The target is a SLAP domain-containing protein from Bacillaceae.

Target sequence: MQNLTFESAWSKTISNKDRKQIERAFSDAVFDTVNSIYLSPLWQAINHKNHLLITVLIHNTTQQDLSFHNTKMRYIEGNQIVAEHSFTIPSLVIEPQTSMPWTFIFPVDSMRIRAALKNGKLEIVDSE

Starting nanobody, numbered sequentially along the chain: QVQLVETGGGLVQAGGSLRLSCAASGNLSDFFSLGWYRQAPGKQRELVAAIIQGDFIDYADSVQGRFTISRDNAKNAVYLQMNSLTPEDTAVYFCNAGRRLSGRGLFEPDYWGQGTQVTVSS

Every structure described here, and every gain, loss or tie in binding, comes from computation rather than measurement.

Can I57K with G103R be regarded as beneficial for engaging the target?

Prediction: Yes, it is beneficial. In CDR3, G103 offers only a backbone hydrogen bond to target D18. Arginine forms a salt bridge with D18, hydrogen-bonds to target Q21 and lies against target W43. CDR2 position 57 makes no lasting contact either way, so R103 probably explains the gain. This design becomes the baseline, the best so far, on which the next mutations are made.

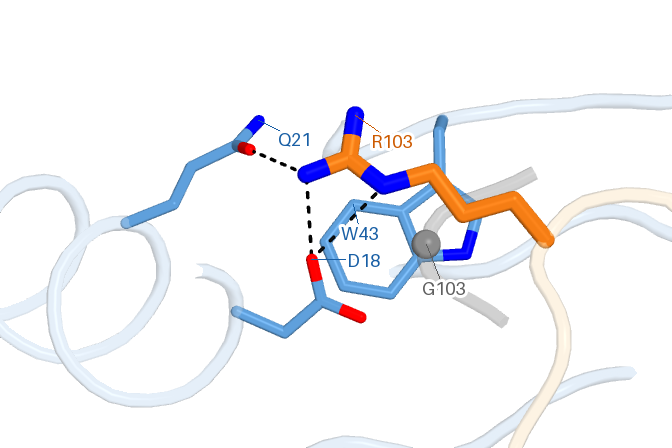
G103R beside target D18, Q21 and W43, with the old side chain gray, the new one orange and target residues blue. Dashes in these pictures mark polar contacts in a single prediction; the description keeps to bonds found in a majority of the models.

If we make R99I and G105M, do we lose affinity?

Prediction: No, we gain a great deal. In CDR3, G105 only grazes the target, whereas methionine nestles against target L53, T103 and I105, plausibly burying a largely hydrophobic patch. I99 gives up arginine's contact and backbone hydrogen bond with target T13, while binder S29 gains a backbone hydrogen bond to target A9. Both mutations join the baseline.

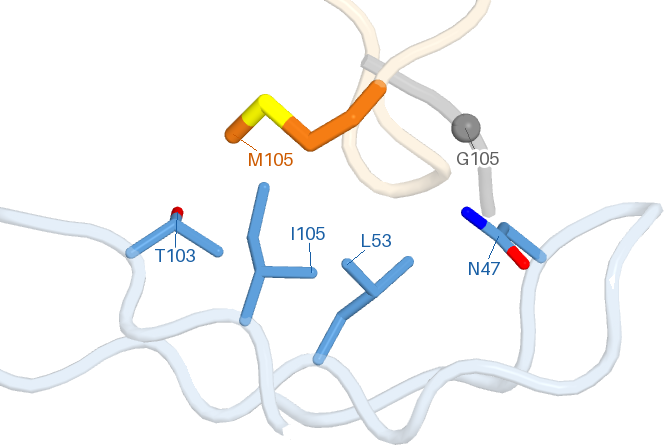
G105M with target N47, L53, T103 and I105.

Following D30F and F31I, how does the binder compare with the baseline?

Prediction: It binds far worse. In CDR1, D30 hydrogen-bonds to target S8 and forms a salt bridge with target K12. Phenylalanine still leans on K12 but can make neither bond, the likely cost. Position 31 just brushes target A9 before and after. The baseline stays.

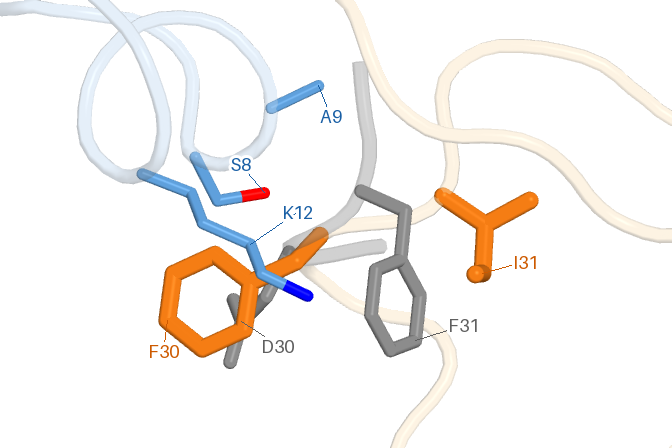
D30F and F31I near target S8, A9 and K12.

Can Y59F with R100L be considered helpful for binding?

Prediction: No, it is strongly detrimental. CDR2 residue Y59 has a backbone-mediated hydrogen bond with target K49, while F59 holds no stable contact. CDR3 position 100 remains at the fringe of target T13. Binder S29, F32 and Q53 also lose contacts, suggesting a wider disturbance that cannot be assigned to either mutation. Neither is kept.

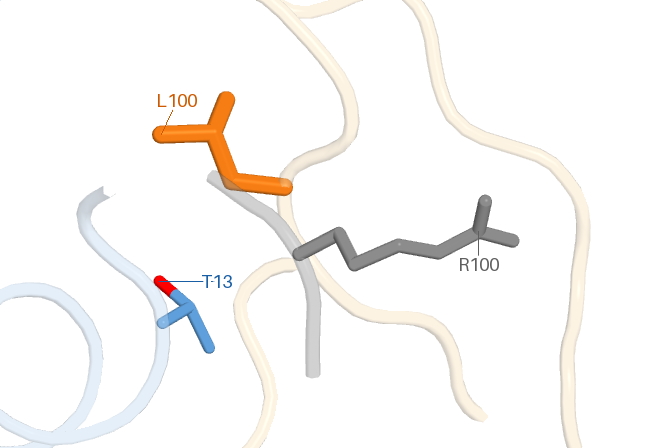
R100L next to target T13.

If we make S29T and D30R, does affinity suffer?

Prediction: Yes, it falls sharply. CDR1 loses the backbone hydrogen bond from S29 to target A9, along with D30's bonds to target S8 and K12. The replacements hardly reach the target, and arginine puts a positive charge near K12, which probably repels it. The baseline is unchanged.

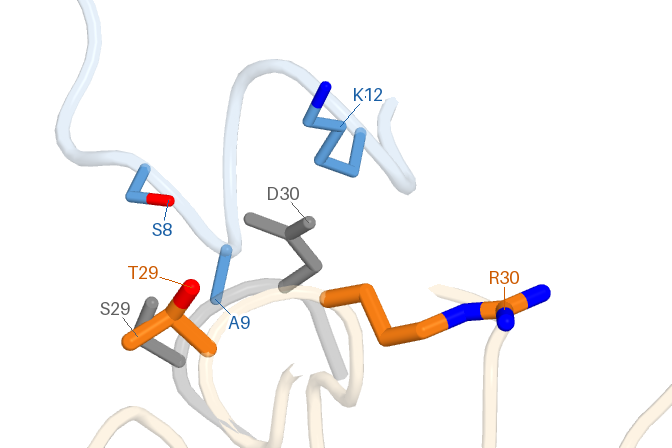
S29T and D30R near target S8, A9 and K12.

After I99L and L101I, how does binding compare with the baseline?

Prediction: It is worse. In CDR3, L99 gains contact and a backbone hydrogen bond with target T13. I101 still rests against target W10, T13 and I14, but loses L101's backbone bond to T13. Branching close to the backbone may suit position 101 poorly. The pair is dropped.

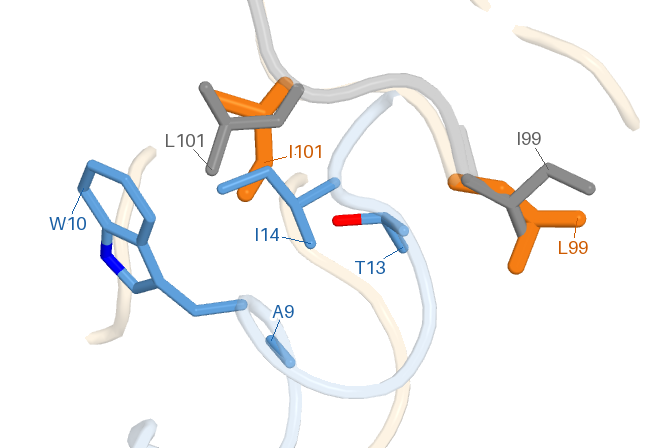
I99L and L101I with target A9, W10, T13 and I14.

Can Y59W with L101E be regarded as beneficial?

Prediction: No, it is highly detrimental, and no reliable binding arrangement emerges. Glutamate would bring a charge into the mostly nonpolar spot that L101 fills among target W10, T13 and I14. Tryptophan would add bulk where Y59 bonds to target K49. Either could be responsible, and the baseline stands.

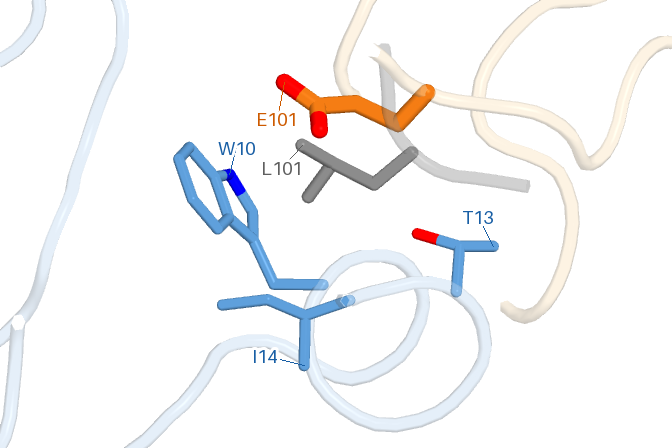
L101E beside target W10, T13 and I14.

If we make S29A and Q53L, do we lose affinity?

Prediction: Yes, a great deal, and the binder's placement becomes uncertain. CDR2 residue Q53 hydrogen-bonds to target W10 and the backbone of target T103, which a leucine side chain cannot do. Alanine could in principle keep S29's backbone bond to target A9. Without a trustworthy structure the cause is unresolved, and both mutations are discarded.

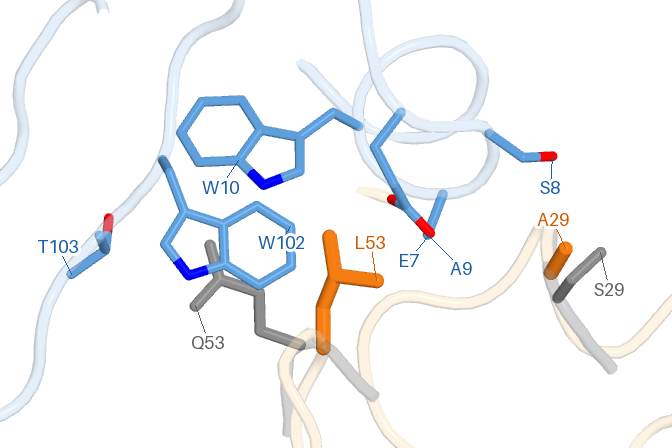
Q53L and S29A, overlaid on the earlier pose, with target S8, A9, W10, W102 and T103.

Following Q53I and D58Y, how does the binder measure up to the baseline?

Prediction: It binds comparably. I53 loses glutamine's hydrogen bonds but sits against target A9 and W10. Also in CDR2, Y58 trades a salt bridge with target K49 for a hydrogen bond to target N47 and contact with H48 and K49. Binder D61 now pairs with K49. Gains may offset losses, so Q53's bonds appear dispensable in this combination. The baseline is retained.

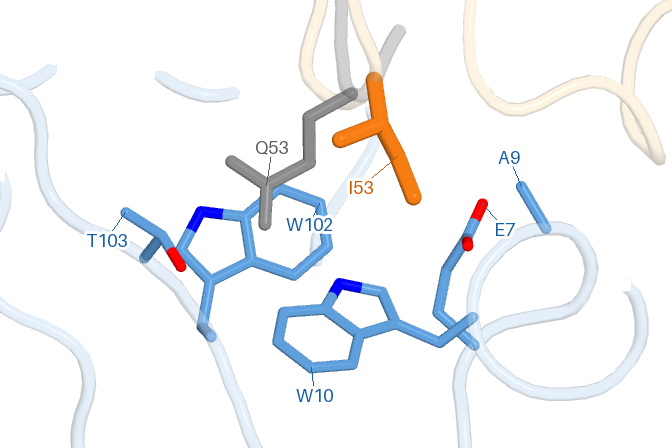
Q53I among target E7, A9, W10, W102 and T103.

Can I99G with R103G be counted as helpful for engaging the target?

Prediction: No, it is very harmful, leaving no dependable model of the complex. Glycine removes the side chain that binds target D18, Q21 and W43. I99 has little target contact to lose, but extra glycines may also loosen CDR3. Neither is carried forward.

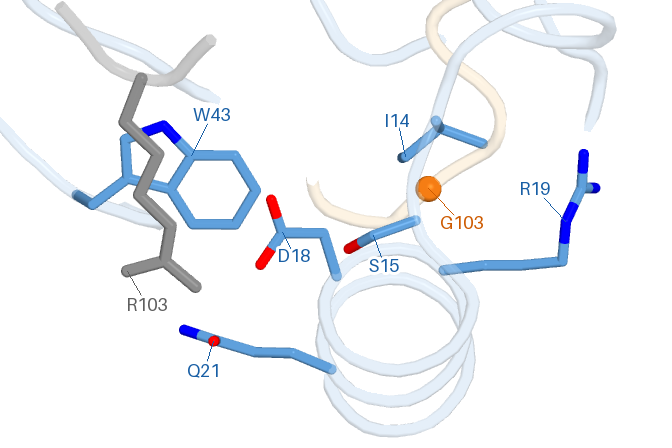
R103G, overlaid on the earlier pose, near target D18, Q21 and W43.

If we make L28I and L106D, does affinity drop?

Prediction: No, it rises. In CDR3, L106 only skims target H48, while aspartate settles against it and forms a hydrogen bond. A polar partner seems to suit this loop histidine. CDR1 position 28 has no persistent target contact with either residue. Both mutations enter the baseline.

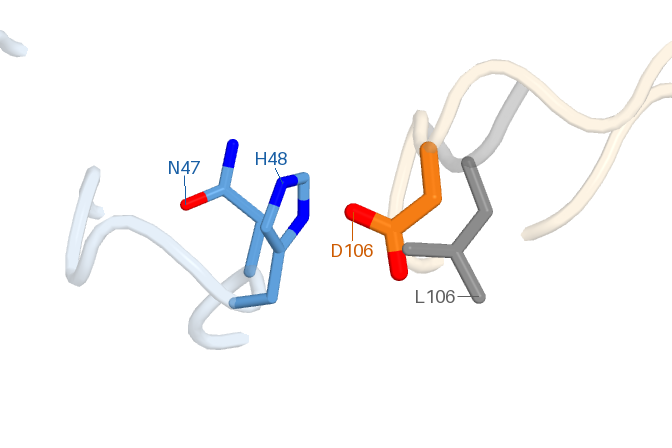
L106D beside target N47 and H48.

Following I99R, R103G and D106L, how does the binder compare with the baseline?

Prediction: It binds far worse. These reversions to the starting CDR3 residues remove the salt bridge to target D18 and the hydrogen bonds to target Q21 and H48. The binder shifts, and its L101 loses hold of target W10 and its backbone bond to target T13. G103's backbone bond to D18 and R99's contact with T13 apparently cannot compensate. The baseline stays.

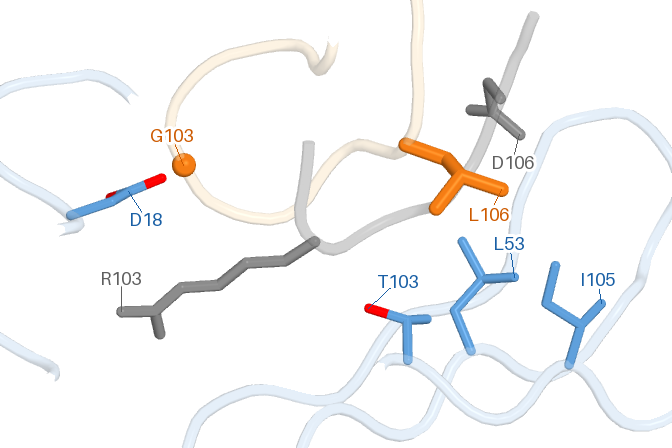
R103G and D106L, with the old binder overlaid on the new pose, near target D18, L53, T103 and I105.

Can G54I, D58L and F107I together be regarded as beneficial?

Prediction: Yes, they are beneficial. In CDR2, G54 has no regular target contact, but isoleucine fits against target E7, S91 and W102. This added packing plausibly outweighs the loss of D58's salt bridge with target K49. L58 only brushes target H51, and CDR3 position 107 stays out of contact. All three join the baseline.

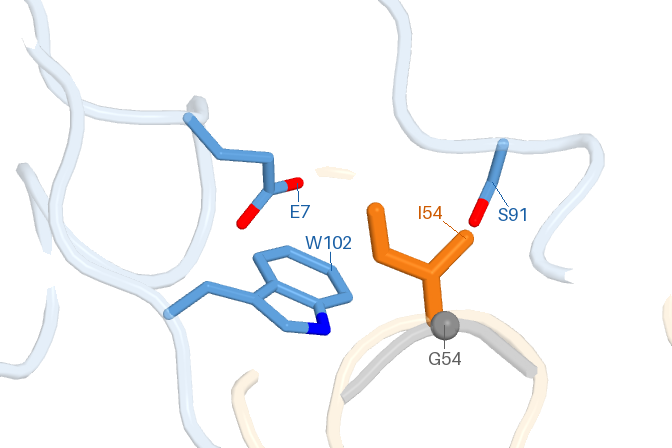
G54I with target E7, S91 and W102.

If we make R100F and R103G, do we lose affinity?

Prediction: Yes, it falls steeply. F100 reaches target W10 and W43, but G103 retains none of arginine's contacts with target D18, Q21 and W43. Binder L101 also leaves W10, and Y59 loses its bond to target K49. Aromatic packing seems a poor exchange for these interactions, and the pair is dropped.

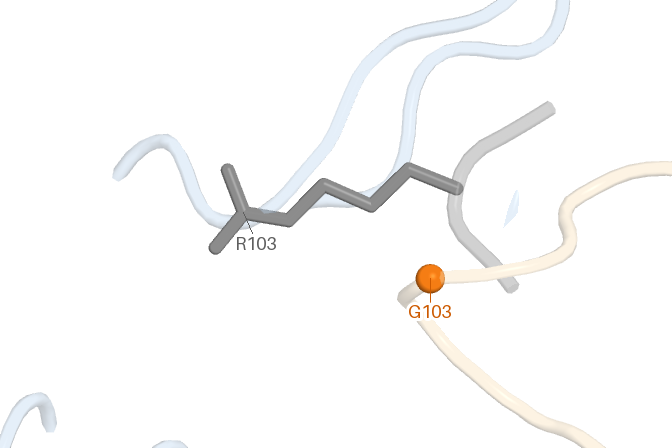
R103G, with the old binder overlaid on the new pose and no target residue close enough to be drawn.

After Q53V and Y59R, how does binding compare with the baseline?

Prediction: It is far worse. Valine loses Q53's hydrogen bonds and its contact with target W102 and T103, scarcely reaching target W10. R59 loses the bond to target K49 and brings like charges together. Since isoleucine at 53 is tolerated alongside D58Y, the lost Q53 bonds may not be the whole explanation. The baseline holds.

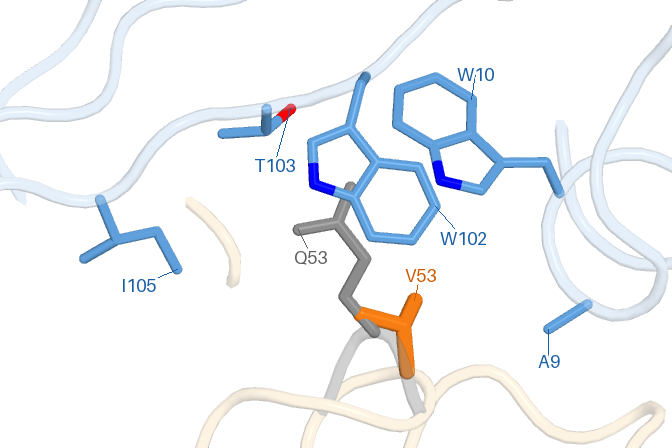
Q53V near target A9, W10, W102, T103 and I105.

Can F31H with R103N be considered good for target engagement?

Prediction: No, it is strongly detrimental. N103 touches and hydrogen-bonds to target W43, but this short, neutral side chain loses target D18 and Q21. Position 31 stays marginal to target A9, so the loss of arginine's reach and charge is the likelier cause. Neither mutation is kept.

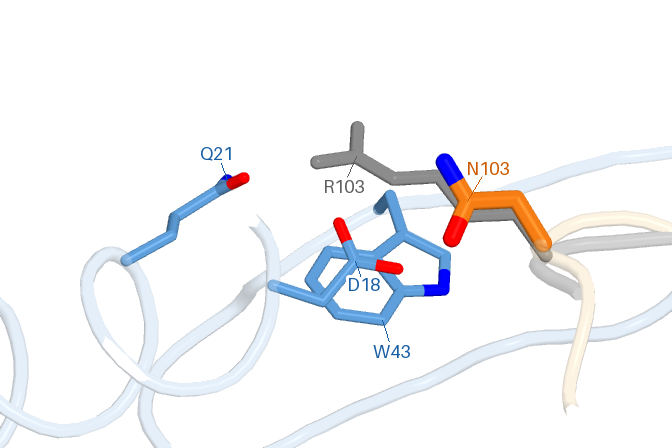
R103N with target D18, Q21 and W43.

If we make I54N and R103F, is affinity lost?

Prediction: Yes, it drops heavily. N54 exchanges isoleucine's packing for a hydrogen bond to target E7. F103 lies against target W10, D18, W43 and T55, but cannot form arginine's salt bridge or hydrogen bond. The binder shifts, and its Y59 releases target K49. Each site may have received the chemistry better suited to the other. The baseline remains.

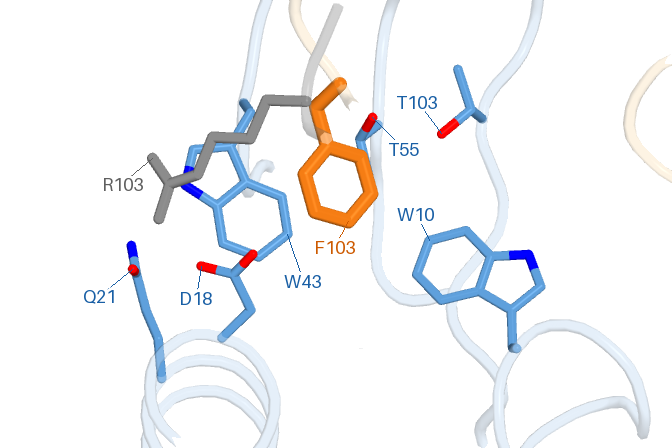
R103F among target W10, D18, Q21, W43, T55 and T103.

Following L101R and R103F, how does the binder compare with the baseline?

Prediction: It binds far worse, with no credible docking position. Arginine would put a charge where L101 meets target W10 and T13, while phenylalanine would leave target D18 without its charged partner. Both plausibly contribute, and both are discarded.

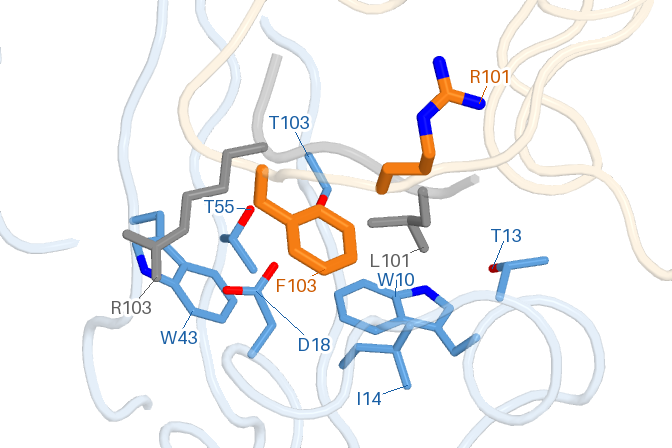
L101R and R103F near target W10, T13, I14, D18 and W43.

The best design overall carries L28I, G54I, I57K, D58L, R99I, G103R, G105M, L106D and F107I. It is predicted to bind far better than the starting nanobody, with a confidently modelled interface.

Final sequence: QVQLVETGGGLVQAGGSLRLSCAASGNISDFFSLGWYRQAPGKQRELVAAIIQIDFKLYADSVQGRFTISRDNAKNAVYLQMNSLTPEDTAVYFCNAGIRLSRRMDIEPDYWGQGTQVTVSS

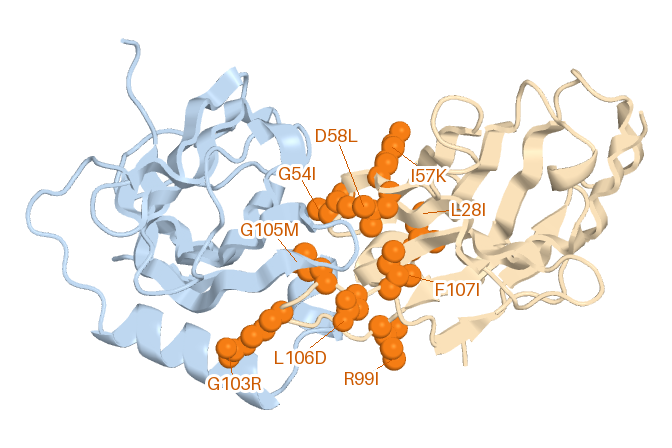
The whole final complex, with the target pale blue, the binder pale orange and side chains that differ from the start as orange spheres.

What does this target want from a binder? Because mutations come in groups, each position's role is an inference. In CDR3, the predictions favor arginine at 103, whose length and charge serve target D18, Q21 and W43. They favor leucine at 101 against target W10 and T13, and a flexible hydrophobic residue such as methionine at 105 against target L53 and T103. Aspartate at 106 accompanies a predicted gain, though its bond to target H48 is not among the final contacts.

In CDR2, they favor hydrophobic bulk at 54 beside target W102, with tyrosine retained at 59 near target K49. Glutamine at 53 supplies hydrogen bonds to target W10 and T103, although isoleucine can stand in when paired with D58Y. Binder D55, F56, D61 and R104 also make contacts but are untested. In CDR1, the predictions favor keeping S29 by target A9 and an acidic residue at 30 by target S8 and K12.

They argue against glycine, asparagine or phenylalanine at binder position 103, a charge at 101, an aromatic or positive residue at 30, and replacing Y59. New contacts seldom appear to repay the loss of these interactions.